Client: The target is the calponin-homology domain of human beta-parvin: SVVKKSLITFVNKHLNKLNLEVTELETQFADGVYLVLLMGLLEDYFVPLHHFYLTPESFDQKVHNVSFAFELMLDGGLKKPKARPEDVVNLDLKSTLRVLYNLFTKYK

The starting minibinder is: QPIEDVPELSEAELRELDRKLEAAAAKLERDAEAYIKRQDPGASEKRRRELRKEFWRWVLRTTPEGRELLQLLIEALQQRAVRLARAAQ

Co-folded model of the target and the binder:
Amino acid sequence: SVVKKSLITFVNKHLNKLNLEVTELETQFADGVYLVLLMGLLEDYFVPLHHFYLTPESFDQKVHNVSFAFELMLDGGLKKPKARPEDVVNLDLKSTLRVLYNLFTKYK
Amino acid sequence: QPIEDVPELSEAELRELDRKLEAAAAKLERDAEAYIKRQDPGASEKRRRELRKEFWRWVLRTTPEGRELLQLLIEALQQRAVRLARAAQ
Repeated sequence: SVVKKSLITFVNKHLNKLNLEVTELETQFADGVYLVLLMGLLEDYFVPLHHFYLTPESFDQKVHNVSFAFELMLDGGLKKPKARPEDVVNLDLKSTLRVLYNLFTKYK
Repeated sequence: QPIEDVPELSEAELRELDRKLEAAAAKLERDAEAYIKRQDPGASEKRRRELRKEFWRWVLRTTPEGRELLQLLIEALQQRAVRLARAAQ
């Protein structure tokens, strides 16, 4: 859809700076890594590597990553996301799109 | 760069890359904290966050250590992408 294409363009505008490319919103944010990195890029700082898992190996580590990304969003002035971190990890597309759209509207 | 063209590092090479990345990041995290303490020892959490952004912006744009950290991070992210792509096959 147009919304999905716009979100893909938006996230890649920033993630391409780290040689990353998103092609599927449905799956590529589920482990939280790209969300954390995206927040560092949007807020112009290096995210401490000890605060998340760059290569998460478990559901709990993925949930931690998404939760940390939500903390970074709050620090940046967004309202608390209505989605639960677990929903993003579990591939709930509506929850994932809601999070990304809130970022898009604030930082576009 | 297409993921097919990125060489997959061995397990030993990945561990060494991760070690270098962690060490470089940890050193610069200590430098960031030292910077914040020098600038404003009693800074509020909001002020600390602003100073941290100043430090990182400067380090990453102007110093060899920041450039090395970014290169290590980019390489680690490439290897993660290669491994994820291979696992999906």

Consultant: All structures and binding outcomes here are computed predictions, with no experiment behind them.

Client: Could A25I/L60Y/R80Q strengthen the binder's hold on the target?

Consultant: No, it is predicted to weaken binding greatly, so the start remains the working design. There, binder A25 rests against target L49, L60 grazes target F46, and R80 forms a salt bridge with target D31 and a hydrogen bond to the target's L54 backbone. Neutral glutamine cannot keep that salt bridge, but the new design has no reliable pose, so the cause is uncertain.

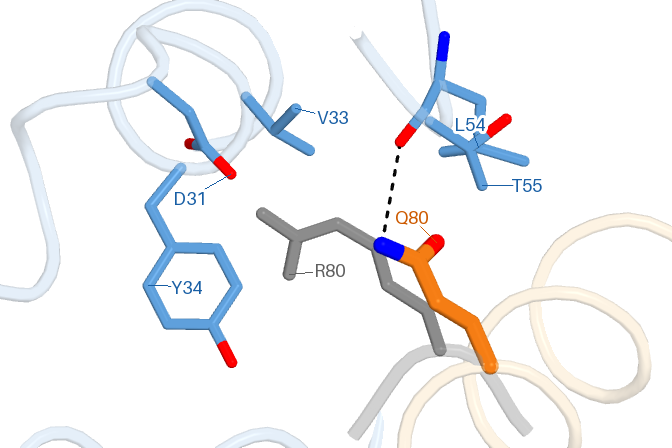
R80Q near target D31, V33 and L54, with the old side chain gray, the new one orange and target residues blue. Only one of the repeated predictions is pictured each time, with dashes for its possible hydrogen bonds; the text counts only contacts that most of the models share.

Client: Is A25F/R57N/R61A expected to increase affinity?

Consultant: No; little change is expected, and the working design stays. On helix 1, F25 extends beyond target L49 to F46, P48 and H50. On helix 2, N57 loses arginine's salt bridge to target D44, while position 61 makes no lasting contact either way. Added packing may offset lost charge pairing.

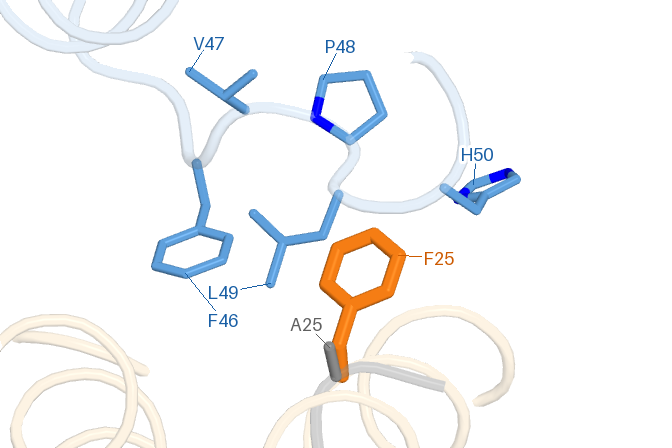
A25F beside target F46, P48, L49 and H50.

Client: Would E22H count as an affinity-maturing replacement?

Consultant: No, predicted affinity stays flat, so it is not kept. Histidine reaches target L49, where glutamate has no stable contact. Elsewhere, salt bridges to target E71 and D75 appear while those to E43 and D44 vanish, possibly an even trade.

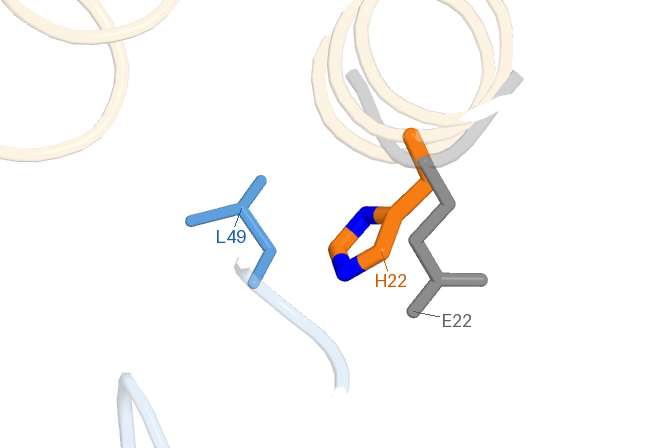
E22H beside target L49.

Client: What is the expected outcome of E22Y/L73F/Q78N relative to the working design?

Consultant: Binding is predicted to improve, and this becomes the working design. Y22 gains contact with target L49. On helix 3, L73 touches target F46 and L54, whereas F73 spans target L37, F46 and L49, a hydrophobic patch suited to an aromatic ring. Q78 only brushes target N19, but the shorter N78 hydrogen-bonds to it and to the target backbone at L18 and N19. Any of these replacements may contribute.

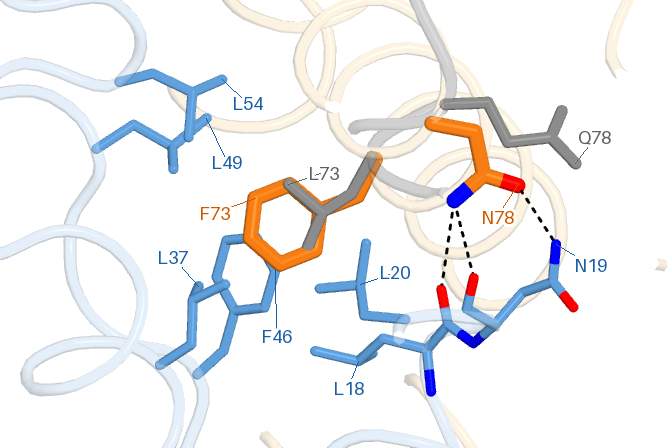
L73F and Q78N with target L18, N19, L37, F46 and L49.

Client: Briefly, how does Y22I/L77F/R80I change binding?

Consultant: It sharply erodes predicted binding and is dropped. In the working design, Y22 meets target L49, and L77 nestles among target L18, L20, L37 and L54. Phenylalanine may crowd that site, and I80 cannot make arginine's polar contacts, but no dependable pose supports either explanation.

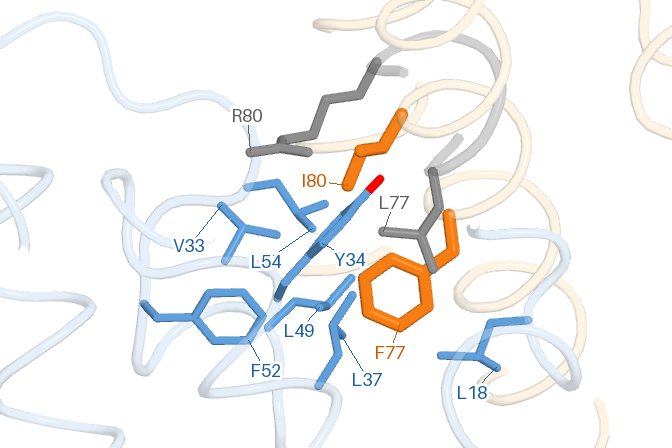
L77F and R80I with target L18, V33, L37 and L54.

Client: Could Y22W/R57K/L77I boost binding?

Consultant: No, it is predicted to reduce binding, so the working design stands. W22 adds target H50 to its L49 contact, and K57 preserves the salt bridge with target D44. However, I77 keeps only target L20 and L37, losing L18 and L54. Isoleucine branches closer to the backbone and may fill this leucine cluster less well.

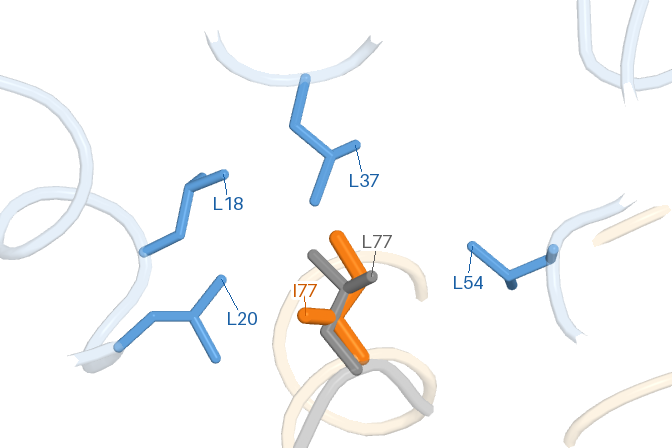
L77I among target L18, L20, L37 and L54.

Client: Is A25I/R57Y/N78V expected to raise affinity?

Consultant: No; a large decrease is expected, and the design is set aside. Tyrosine cannot reproduce R57's salt bridge to target D44, valine lacks N78's hydrogen-bonding amide, and I25 adds bulk beside target L49. With no trustworthy pose, these remain possible causes only.

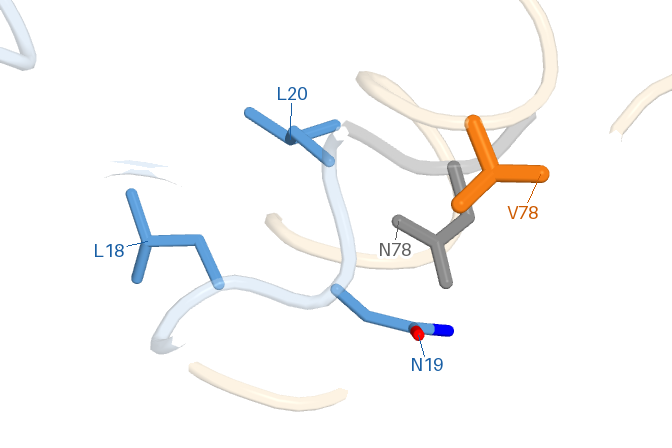
N78V near target L18, N19 and L20.

Client: Would R57I/N78V/L84N mature affinity?

Consultant: No, it erodes modelled affinity and is not carried forward. I57 still touches target D44, and V78 target N19, but their predecessors' salt bridge and hydrogen bonds are gone. Binder position 84 skims target D31 either way. Hydrophobic contact seems a poor substitute at these polar sites.

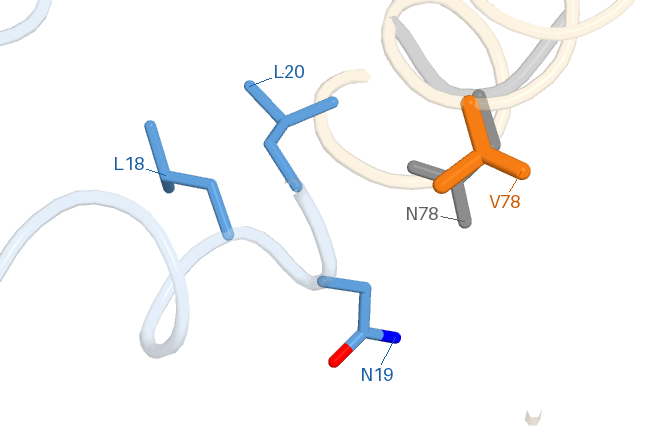
N78V alongside target L18, N19 and L20.

Client: How should E29M/N78Q/R80W compare with the working design?

Consultant: Binding is expected to be much impaired, so the working design is unchanged. Its E29 only grazes target F46 and P48. The longer Q78 may misplace the amide facing target N19, and W80 puts a bulky, uncharged ring near target D31. No convincing pose emerges to separate these effects.

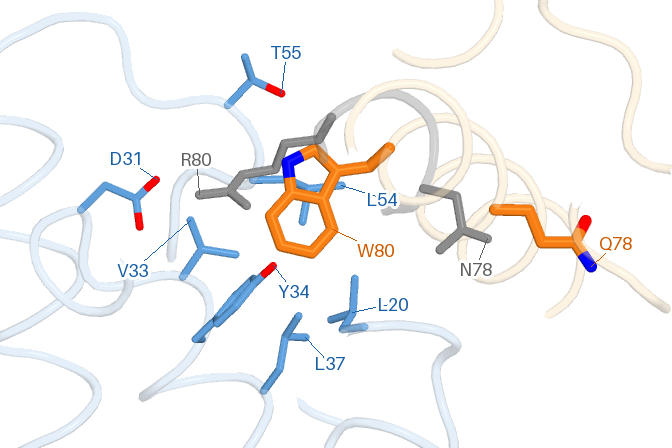
R80W and N78Q with target L20, D31, V33 and L54.

Client: What does K20R/R52Y/L70M do to binding?

Consultant: It boosts predicted binding and becomes the working design. On helix 2, R52 has no steady partner, whereas Y52 lies against target Y45 and P48, rings that suit an aromatic neighbour. M70 trades leucine's glancing contact with target L18 for packing against F46. Binder position 20 stays out of contact, so the other replacements are likelier contributors.

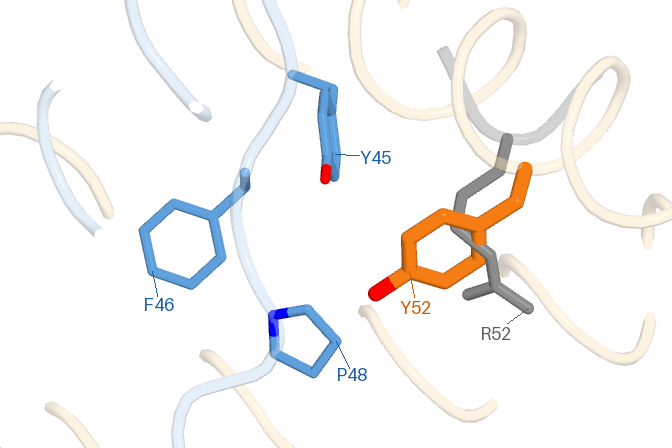
R52Y beside target Y45, F46 and P48.

Client: Could Y22E/F73L/N78E tighten binding?

Consultant: No, predicted binding drops severely, and the design is discarded. E22 loses target L49. F73 covers target L37, F46, L49 and L54, but L73 merely brushes target L18 and F46. E78 keeps a hydrogen bond to target N19 but loses the one to L18's backbone, plausibly because a carboxylate cannot donate it.

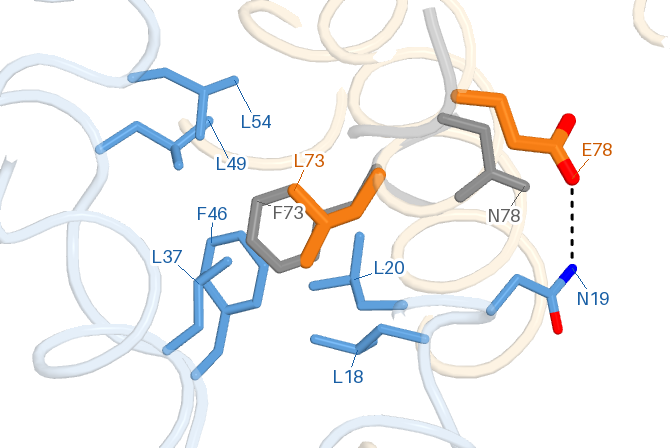
F73L and N78E with target L18, N19, L37, F46, L49 and L54.

Client: Is higher affinity expected from Q1S/K53Y/L69W?

Consultant: No; a decrease is expected, so the working design holds. Y53 hydrogen-bonds to target D75 but forfeits lysine's salt bridges to target E43 and D75, an acidic pair that probably prefers a positive charge. Binder position 69 shifts from target F46 to L49, and S1 loses the backbone hydrogen bond to target N19, although binder P2 gains one.

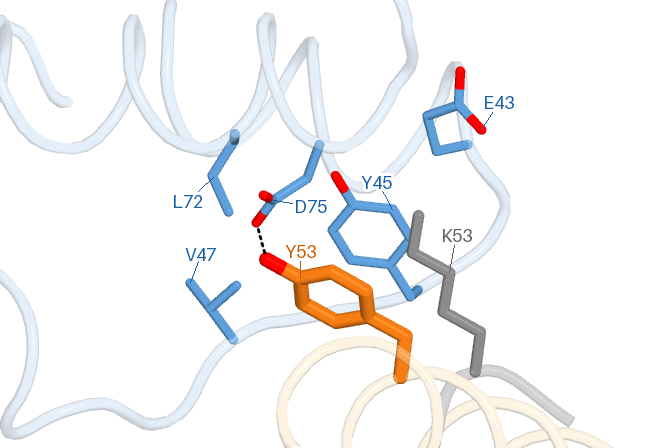
K53Y among target E43, Y45, L72 and D75.

Client: Would Q1Y/V6N/Y52W be considered affinity-maturing?

Consultant: No, computed affinity falls, and the design is not kept. In the binder's opening loop, Y1 leaves target N19 for E21, Q28 and Y34, while N6 loses a faint contact with target N19. W52 retains target P48 but loses Y45, and binder K53 loses its salt bridge to target E43. The new contacts apparently do not compensate.

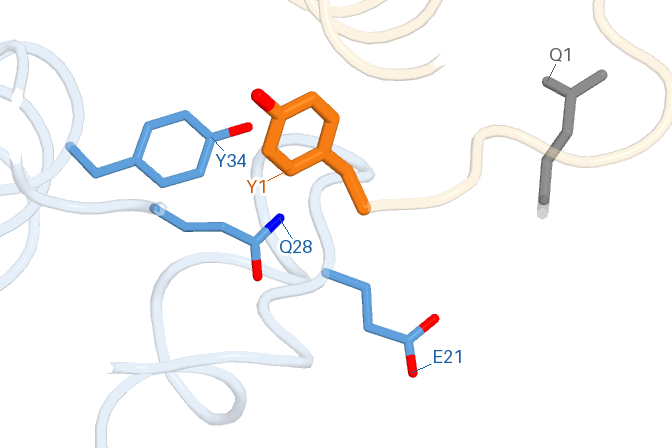
Q1Y near target E21, Q28 and Y34, with the old binder laid onto the new pose.

Client: What outcome is expected for E29D against the working design?

Consultant: Binding is predicted to improve slightly, so the replacement is kept. On helix 1, E29 rests against target H50, while the shorter D29 keeps the charge but scarcely reaches target P48 and H50. The contacts do not explain this small gain.

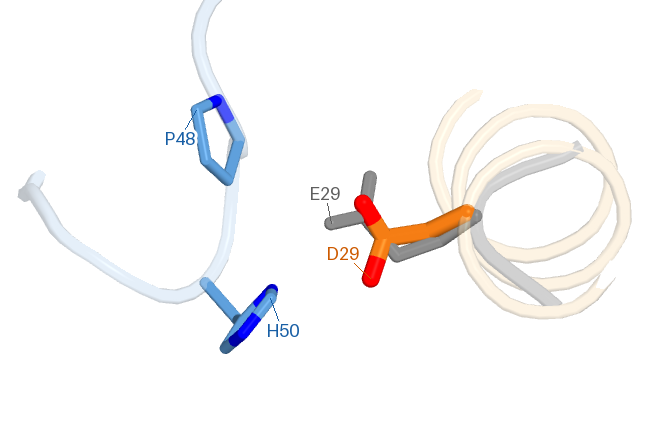
E29D beside target P48 and H50.

Client: Which design ranks best overall?

Consultant: The one carrying K20R/E22Y/E29D/R52Y/L70M/L73F/Q78N, predicted to bind far better than the start: QPIEDVPELSEAELRELDRRLYAAAAKLDRDAEAYIKRQDPGASEKRRRELYKEFWRWVLRTTPEGRELMQLFIEALNQRAVRLARAAQ

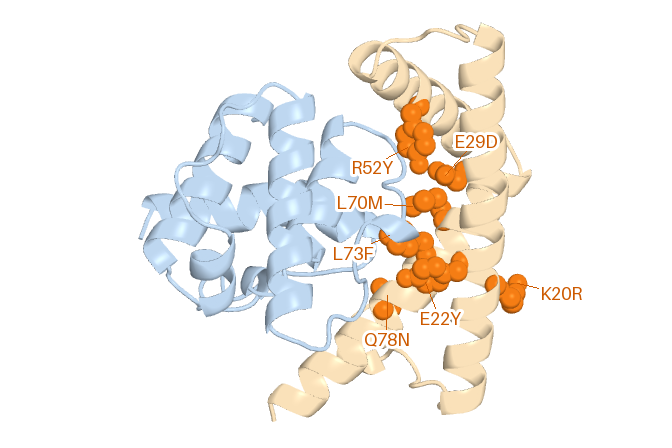
The final complex, with the target pale blue, the binder pale orange and side chains differing from the start as orange spheres.

Client: What does this target want from a binder?

Consultant: The predictions favor a hydrophobic centre: binder F73 over target L37, F46, L49 and L54, and binder L77 in the adjoining leucine cluster. Binder W56, L60, L69 and M70 surround target F46, while tyrosines at binder positions 22 and 52 cover target L49 and the Y45 and P48 pair, respectively. Around this, they favor a short amide at binder 78 for target L18 and N19, and a positive charge at binder 53 for target E43 and D75.

They disfavor designs that shrink F73, reshape L77, replace N78 or neutralize K53 on the binder. Every design replacing binder R80 also fares far worse, although in the final model it only contacts target L54. Because these replacements come in groups, each position's preference remains an inference.